# Fitting a nanobody to a Clostridium ASCH domain-containing protein

A surface that mixes charged groups, exposed backbone and hydrophobic side chains poses a chemical problem: a binder must cover the greasy parts while replacing the hydrogen bonds that the polar parts made with water. The target here, an ASCH domain-containing protein from Clostridium, presented such a surface to a nanobody.

Target sequence: MLHEMKLRSEEFSSVKYNNKIMEVRLNDEKRRKINVGDKIIFYRLPELTESVLVKVKRIYKFLTFKELYDRFPSSYFGYGNLDIYQILNKIYSIYSPRQEKEKGVVAIMFQVEKYK

Starting nanobody: EVQLVESGGGLVQAGGSLRLSCAASGFWEIFGTEGWYRQAPGKQRVVVASITLQWTTYYPDSVKGRFTISRDNAKNTVYLQMNSLKPEDTAVYYCAKKLLYVYSPIHWGQGTQVTVSS

Modelled complex:
Amino acid sequence: MLHEMKLRSEEFSSVKYNNKIMEVRLNDEKRRKINVGDKIIFYRLPELTESVLVKVKRIYKFLTFKELYDRFPSSYFGYGNLDIYQILNKIYSIYSPRQEKEKGVVAIMFQVEKYK
Amino acid sequence: EVQLVESGGGLVQAGGSLRLSCAASGFWEIFGTEGWYRQAPGKQRVVVASITLQWTTYYPDSVKGRFTISRDNAKNTVYLQMNSLKPEDTAVYYCAKKLLYVYSPIHWGQGTQVTVSS
């Protein structure tokens, strides 16, 4: 199955250039439909003129972003030099603590797929 | 090799409409991203519409509500409907497409002139 997801410009660049292999979202209805082996096409916000195709390798679910970001090296997210507080500040600029509590959070591990 | 053939440009009065078409030939693969750009004299080429594989669209504020991108996958063709045209819309319009896969460069059409007279 093929899914479309949009990335902020810096996150998109991290997938292409900084070995980002994990994307973090709320575990909402759209994310719950994603399974291991599915494909995701990432589009760069805002223009959607650049894309990267990836294959889903693993899916990890947590109650909070802190639990999630504590579990994996920051390099997996493309945040090689950021500490946990800097990372949490970034994610809470996108999602509220209320959304986190209502939906939970998900880490999607992927591999960039250039060709079949 | 992908060839992009643009059509539908021309001279139109302010307030008028034009419909641009961009047909791809030489491939029958799926494009991951498709869009329309424009370049006015002395300015850089900027995106005015894009469409994703799953029909999500983007428009800059300067054209939102007036321009509509659409796609016919059976004809391998993308369109730009331009309504309520203004003199500032005068530019060379280019379609751009990038294949879903791989080392594909951005493929550009040769451009079509749109001139909006007052």

All structures and outcomes came from computational prediction, and none was measured. Residues are numbered sequentially along each chain, without an antibody numbering scheme. Each round mutated the running best, mostly in or beside the regions of its binding loops, CDR1 to CDR3, that faced the target.

## Round 1

In CDR2, threonine 57 was mutated to tyrosine. The threonine had only grazed target Leu48.

The variant ranked higher and became the running best. Tyr57 also only grazed that leucine, so the contacts did not explain the gain.

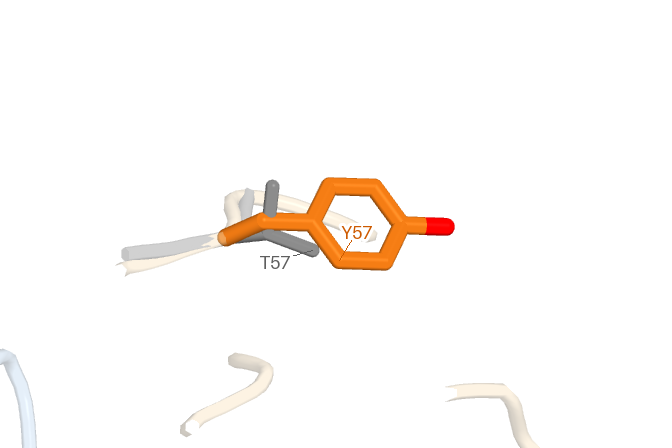
Threonine 57 to tyrosine, with the old side chain gray and the new one orange; target residues, blue in close-ups, are too distant to appear here. Dashes in these pictures mark polar contacts in a single prediction; the description keeps to bonds found in a majority of the models.

## Round 2

This round changed glutamine 54 to glycine and threonine 56 to serine. Gln54 had hydrogen-bonded to the backbone of target Leu2 and rested against target Glu4, while Thr56 bonded to that glutamate and touched target Leu48.

The pair was predicted to weaken binding greatly and was dropped. No reliable binding position emerged, perhaps because two neighbors of the glutamate had been trimmed at once.

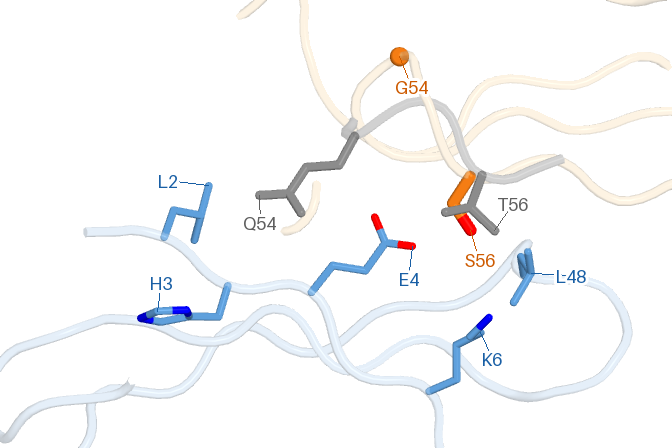
Glutamine 54 to glycine and threonine 56 to serine, overlaid on the earlier pose near target Leu2, Glu4 and Leu48.

## Round 3

The mutations were serine 50 to arginine and tyrosine 58 to isoleucine. Ser50 had hydrogen-bonded to the backbone of target Glu47, and Tyr58 lay against target Pro46, Glu47 and Leu48.

The variant ranked far lower and could not be placed with confidence. Arginine may have crowded this target loop, and isoleucine lacked a broad ring to cover it.

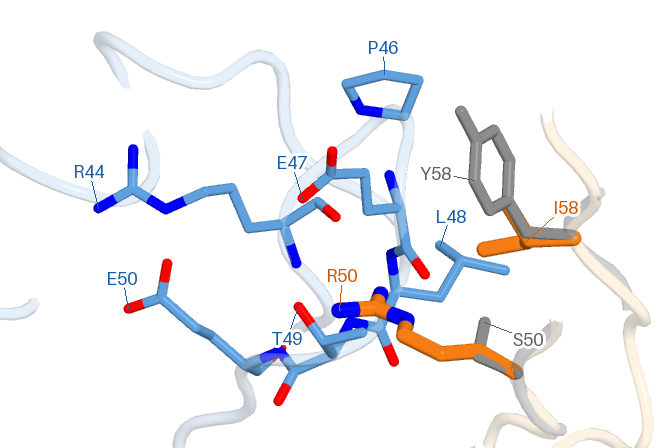
Serine 50 to arginine and tyrosine 58 to isoleucine, overlaid on the earlier pose near target Pro46, Glu47 and Leu48.

## Round 4

Glutamine 54 to glycine was paired with tyrosine 103 to serine. The glutamine had contacted target Leu2 and Glu4, and the CDR3 tyrosine had leaned on target Lys114.

Predicted binding weakened sharply, leaving the pose uncertain. Shortening contact residues in two loops probably removed too much support.

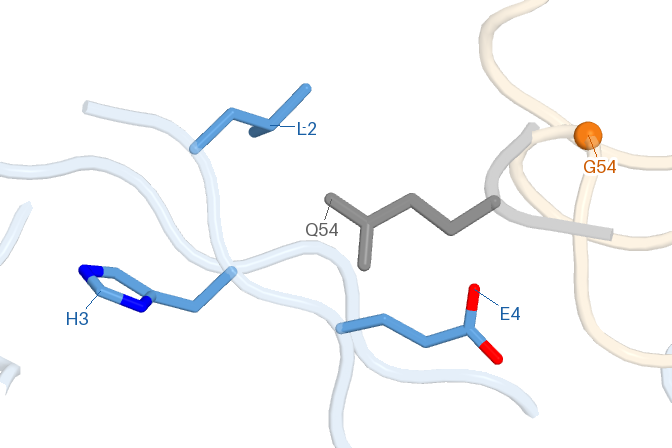
Glutamine 54 to glycine, overlaid on the earlier pose beside target Leu2, His3 and Glu4.

## Round 5

Next came serine 50 to tyrosine and threonine 52 to isoleucine. Ser50 had bonded to the target's Glu47 backbone, while Thr52 hydrogen-bonded to target Glu4 and nestled against target Tyr43 and Leu48.

This design ranked far below the running best, with no dependable pose. Both positions had lost a small hydroxyl side chain, plausibly sacrificing close-fitting hydrogen bonds.

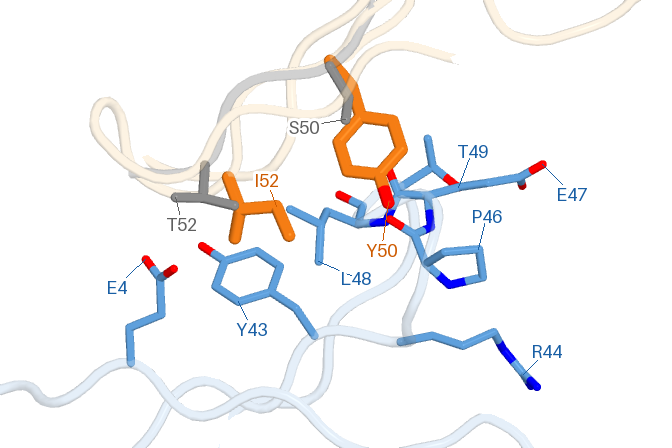
Serine 50 to tyrosine and threonine 52 to isoleucine, overlaid on the earlier pose near target Glu4, Tyr43 and Glu47.

## Round 6

In CDR1, glutamate 29 was mutated to glutamine and threonine 33 to isoleucine. Glu29 had no lasting contact, whereas Thr33 hydrogen-bonded to the backbone of target Leu48 and touched target Thr49.

The variant ranked much lower, and its placement was unclear. Isoleucine's lack of a hydroxyl was a likely cause, although the charge change at position 29 could also have mattered.

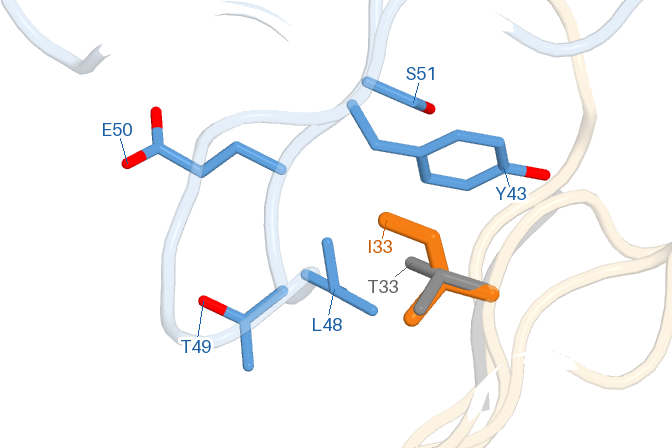
Threonine 33 to isoleucine beside target Tyr43, Leu48 and Thr49.

## Round 7

Serine 50 to lysine accompanied leucine 100 to tyrosine. The serine had bonded to the target's Glu47 backbone, and the leucine had sat against target Ile41.

The mutations were predicted to weaken binding severely. No trustworthy pose resulted, and either larger side chain might have obstructed the fit.

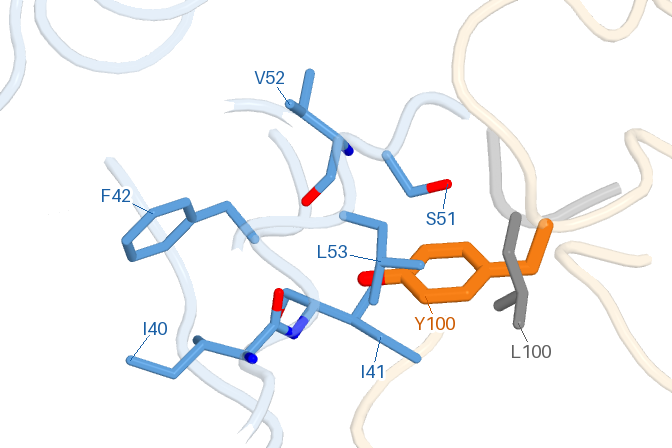
Leucine 100 to tyrosine, overlaid on the earlier pose near target Ile41, Ser51 and Leu53.

## Round 8

Serine 50, the hydrogen-bond partner of the target's Glu47 backbone, was mutated to valine on its own.

The design ranked far lower. Val50 touched target Leu48, but the hydrogen bond was gone. This isolated change suggested that a hydrophobic contact could not repay the cost of leaving a backbone polar group without its partner.

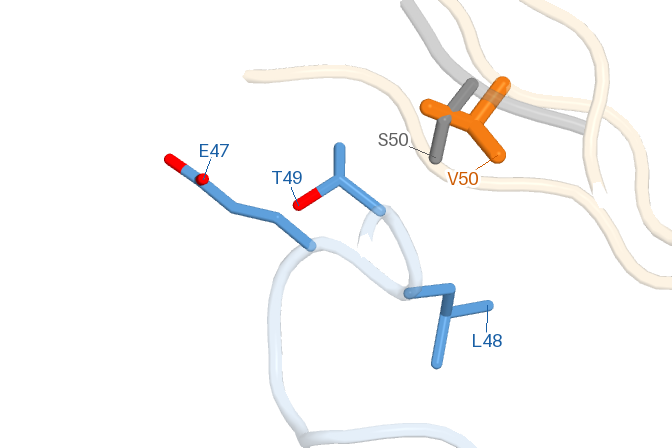
Serine 50 to valine beside target Glu47, Leu48 and Thr49.

## Round 9

This round combined leucine 53 to asparagine with tyrosine 103 to histidine. Binder Leu53 had touched target Ile41 and bonded through its backbone to target Tyr43, while Tyr103 met target Lys114.

The ranking fell steeply, and the complex was too uncertain to interpret. The more polar replacements may have packed less well.

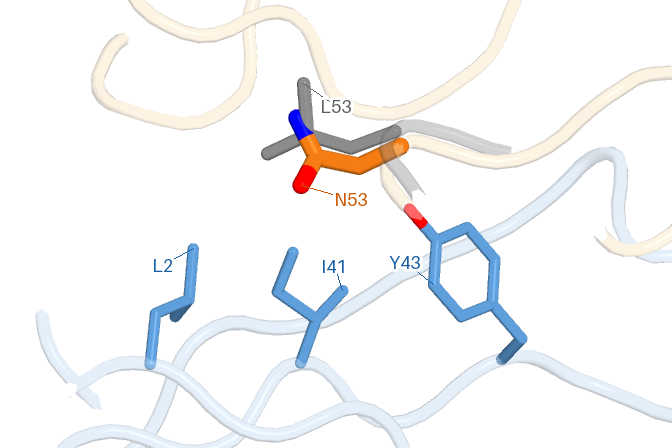
Leucine 53 to asparagine near target Leu2, Ile41 and Tyr43.

## Round 10

The mutations were glycine 32 to alanine and glutamine 54 to phenylalanine. The backbone of Gly32 had hydrogen-bonded to target Tyr43, while Gln54 bonded to the target's Leu2 backbone and touched its Glu4.

The pair was predicted to strengthen binding and joined Tyr57 in the running best. Ala32 kept the backbone bond, and Phe54 traded glutamine's hydrogen bond for packing across target Leu2, His3, Glu4, Ile41 and Tyr43. Covering this partly hydrophobic patch probably helped, though alanine's share could not be separated. Elsewhere, binder Tyr37 reached target Thr49, while some packing by binder Thr52, Tyr101 and Val102 was lost.

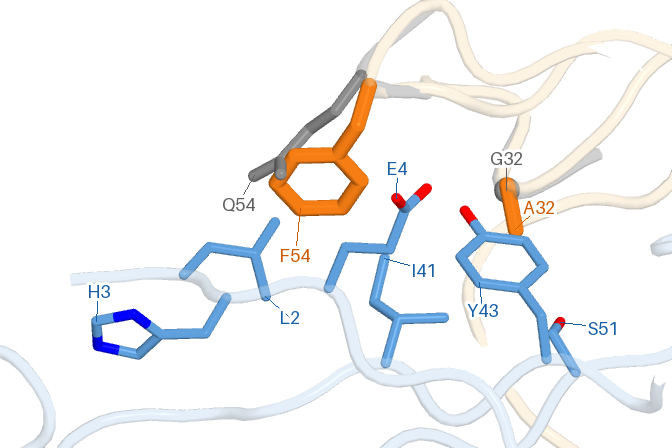
Glycine 32 to alanine and glutamine 54 to phenylalanine near target Leu2, Glu4, Ile41 and Tyr43.

## Round 11

Threonine 52 to glutamine came with leucine 100 to tyrosine. Thr52 had bonded to target Glu4 and touched target Tyr43 and Leu48, and Leu100 lay on target Ile41 and Leu53.

The variant ranked far lower and had no convincing pose. Both replacements were larger and may have overfilled their spaces.

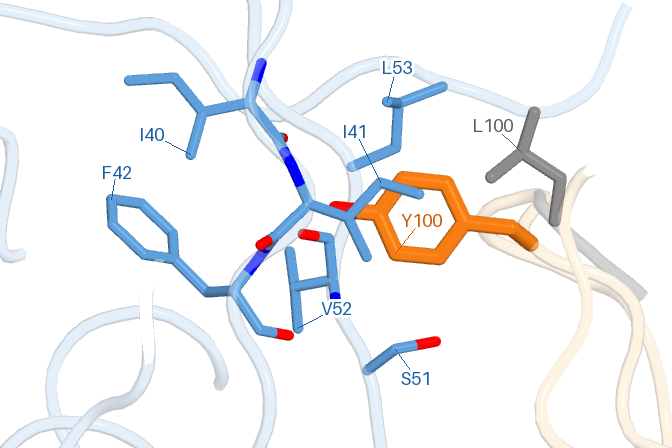
Leucine 100 to tyrosine, overlaid on the earlier pose beside target Ile41 and Leu53.

## Round 12

Two rings changed: phenylalanine 54 to tyrosine and tyrosine 58 to histidine. Phe54 had covered the patch around target Ile41 and Tyr43, and Tyr58 the target loop from Pro46 to Leu48.

Binding was predicted to weaken greatly. Tyr54 hydrogen-bonded to the target's Leu2 backbone and still touched its Glu4, but lost target His3, Ile41 and Tyr43. His58 kept the loop contacts and bonded to the target's Pro46 backbone. The added hydrogen bonds apparently failed to offset the lost packing.

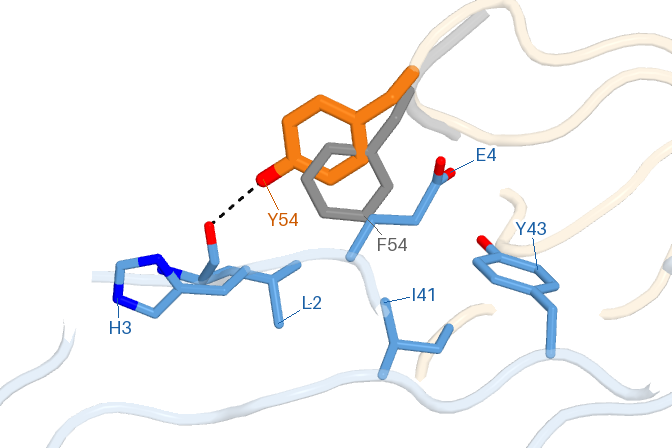
Phenylalanine 54 to tyrosine near target Leu2, Glu4, Ile41 and Tyr43.

## Round 13

Threonine 56 to isoleucine was combined with tyrosine 58 to methionine. Thr56 had bonded to target Glu4, and both residues had touched the loop around target Leu48.

The design ranked much lower, without a credible pose. Losing the hydroxyl, the flat ring or both could have been responsible.

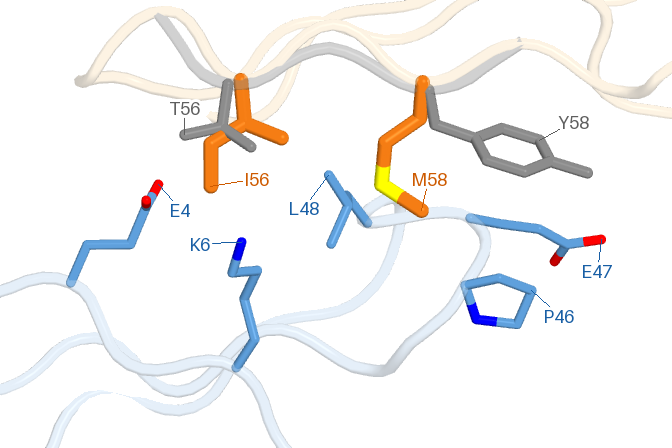
Threonine 56 to isoleucine and tyrosine 58 to methionine, overlaid on the earlier pose near target Glu4, Pro46 and Leu48.

## Round 14

This round changed phenylalanine 54 to glycine and tyrosine 103 to glycine. Phe54 had spanned the target strands bearing Glu4 and Tyr43, while Tyr103 rested on target Lys114 and Tyr115.

Predicted binding dropped sharply, and the nanobody's position was unresolved. Removing both rings probably stripped packing from separate parts of the interface.

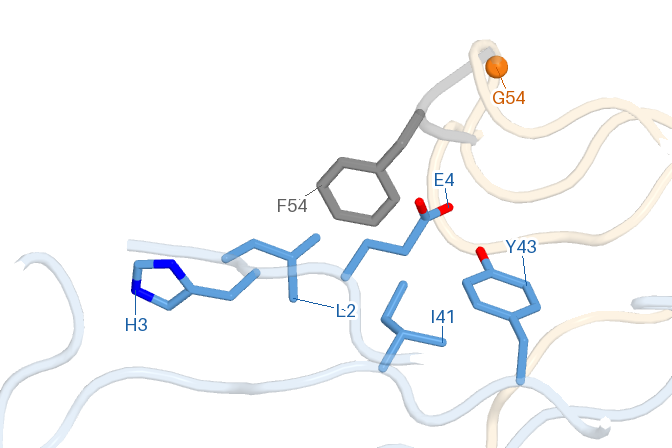
Phenylalanine 54 to glycine, overlaid on the earlier pose near target Leu2, Ile41 and Tyr43.

## Round 15

Phenylalanine 54 to glycine was next paired with threonine 56 to serine. Both original residues had contacted target Glu4, the first by packing and the second by a hydrogen bond.

The variant ranked far lower and could not be reliably positioned. Every design with Gly54 had fared similarly, which implicated the missing side chain without isolating it.

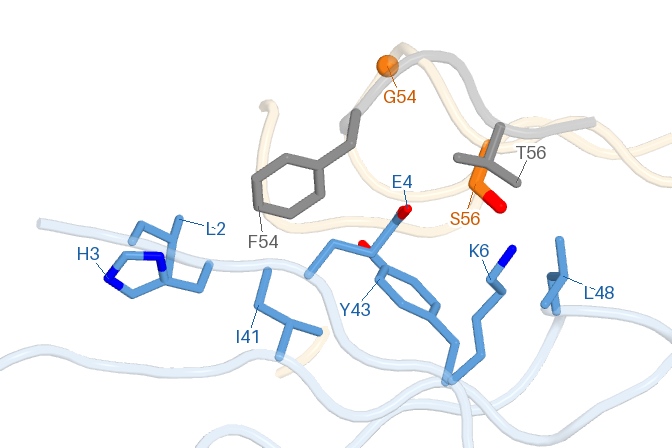
Phenylalanine 54 to glycine and threonine 56 to serine, overlaid on the earlier pose near target Glu4, Lys6 and Tyr43.

## Round 16

Threonine 56 to serine was combined with isoleucine 106 to threonine. Thr56 had bonded to target Glu4 and touched target Leu48, while Ile106 had no persistent contact.

The design ranked higher, and both mutations were carried forward. Ser56 gave up the leucine contact but hydrogen-bonded to both Glu4 and Lys6 of the target. Thr106 stayed off the interface, and binder Tyr101 regained target Lys116. The extra bond may have helped, and the result suggested that Gly54 had been the main liability in rounds 2 and 15.

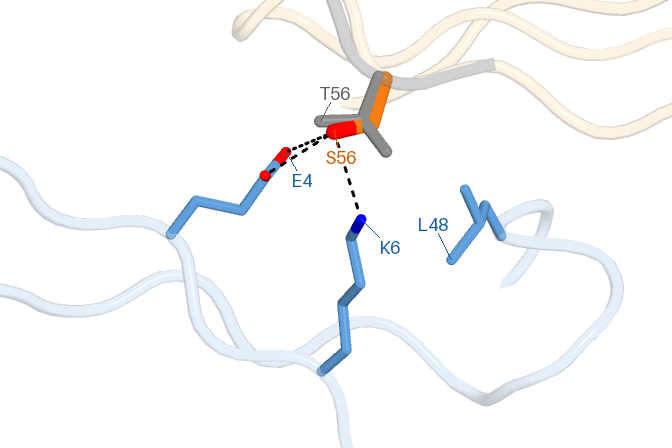
Threonine 56 to serine beside target Glu4, Lys6 and Leu48.

## Round 17

The mutations were tryptophan 55 to glycine and leucine 99 to glycine. Trp55 had made no consistent contact, and Leu99 only brushed target Ser51.

The pair was predicted to strengthen binding and entered the running best. Neither glycine held a target contact, but binder Lys98 now lay against target Glu50 and hydrogen-bonded to target Ser51, while Ala32 reached target Ile41. Binder Tyr37, Leu100 and Tyr101 lost contact with target Thr49, Ile41 and Lys116, respectively. Less bulk or greater backbone freedom may have let the loops resettle.

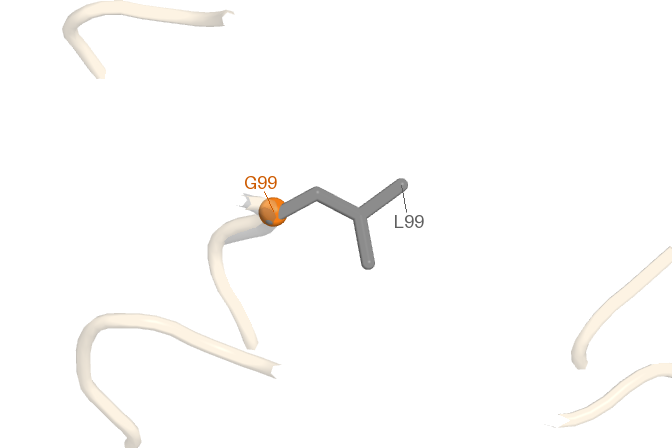
Leucine 99 to glycine, with no target residue near enough to be drawn.

## Round 18

Phenylalanine 54 to threonine accompanied serine 56 to asparagine. Phe54 had covered target Leu2, His3, Glu4, Ile41 and Tyr43, and Ser56 had bonded to target Glu4 and Lys6.

The variant ranked lower and was not kept. Both new residues hydrogen-bonded to target Glu4, but Thr54 lost the rest of the patch and Asn56 merely touched target Lys6. Ala32 also lost target Ile41. As in round 12, polar contacts seemed a poor exchange for broad packing.

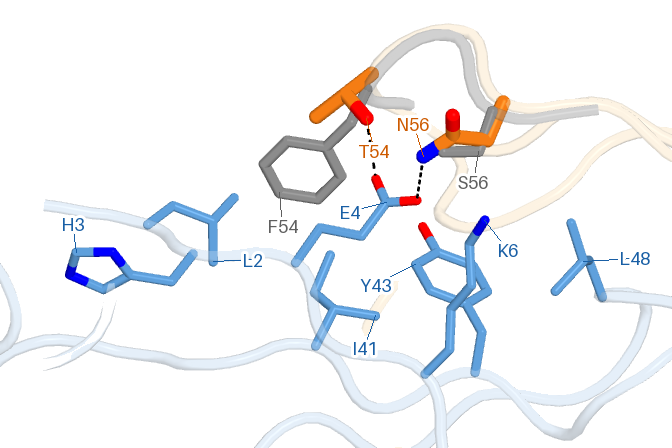
Phenylalanine 54 to threonine and serine 56 to asparagine near target Glu4, Lys6, Ile41 and Tyr43.

## What the target wanted from a binder

The best design came from round 17 and ranked far above the start. It carried the new residues Ala32, Phe54, Gly55, Ser56, Tyr57, Gly99 and Thr106.

Final nanobody: EVQLVESGGGLVQAGGSLRLSCAASGFWEIFATEGWYRQAPGKQRVVVASITLFGSYYYPDSVKGRFTISRDNAKNTVYLQMNSLKPEDTAVYYCAKKGLYVYSPTHWGQGTQVTVSS

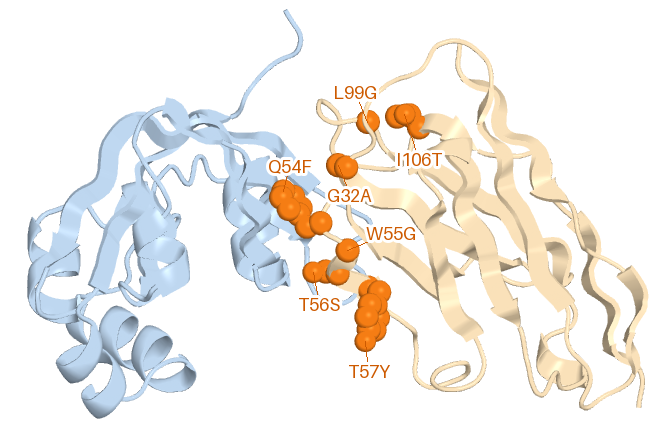
The final complex, with the target pale blue, the binder pale orange and side chains that differ from the start as orange spheres.

The predictions favored small hydroxyl side chains opposite the target's polar groups. Binder Thr33 and Ser50 bonded to the backbone of target Leu48 and Glu47, respectively, while Thr52 and Ser56 shared target Glu4. The evidence was clearest for Ser50, the only one of these mutated alone.

They also favored aromatic cover beside those bonds, with Phe54 over target Ile41 and Tyr43, and Tyr58 on the target's Pro46 to Leu48 loop. In CDR3, Lys98 and the backbone of Tyr103 bonded to target Ser51, the Tyr103 residue packed against target Phe12, Lys16 and Val52, and Tyr101 covered target Leu53 and Glu113 to Tyr115.

The predictions argued against bulky or nonpolar replacements for the small hydroxyl residues, and against glycine or polar replacements for Phe54, although most of that evidence came from paired mutations. Glycine was favored only at positions 55 and 99, where the original side chains had made little or no contact.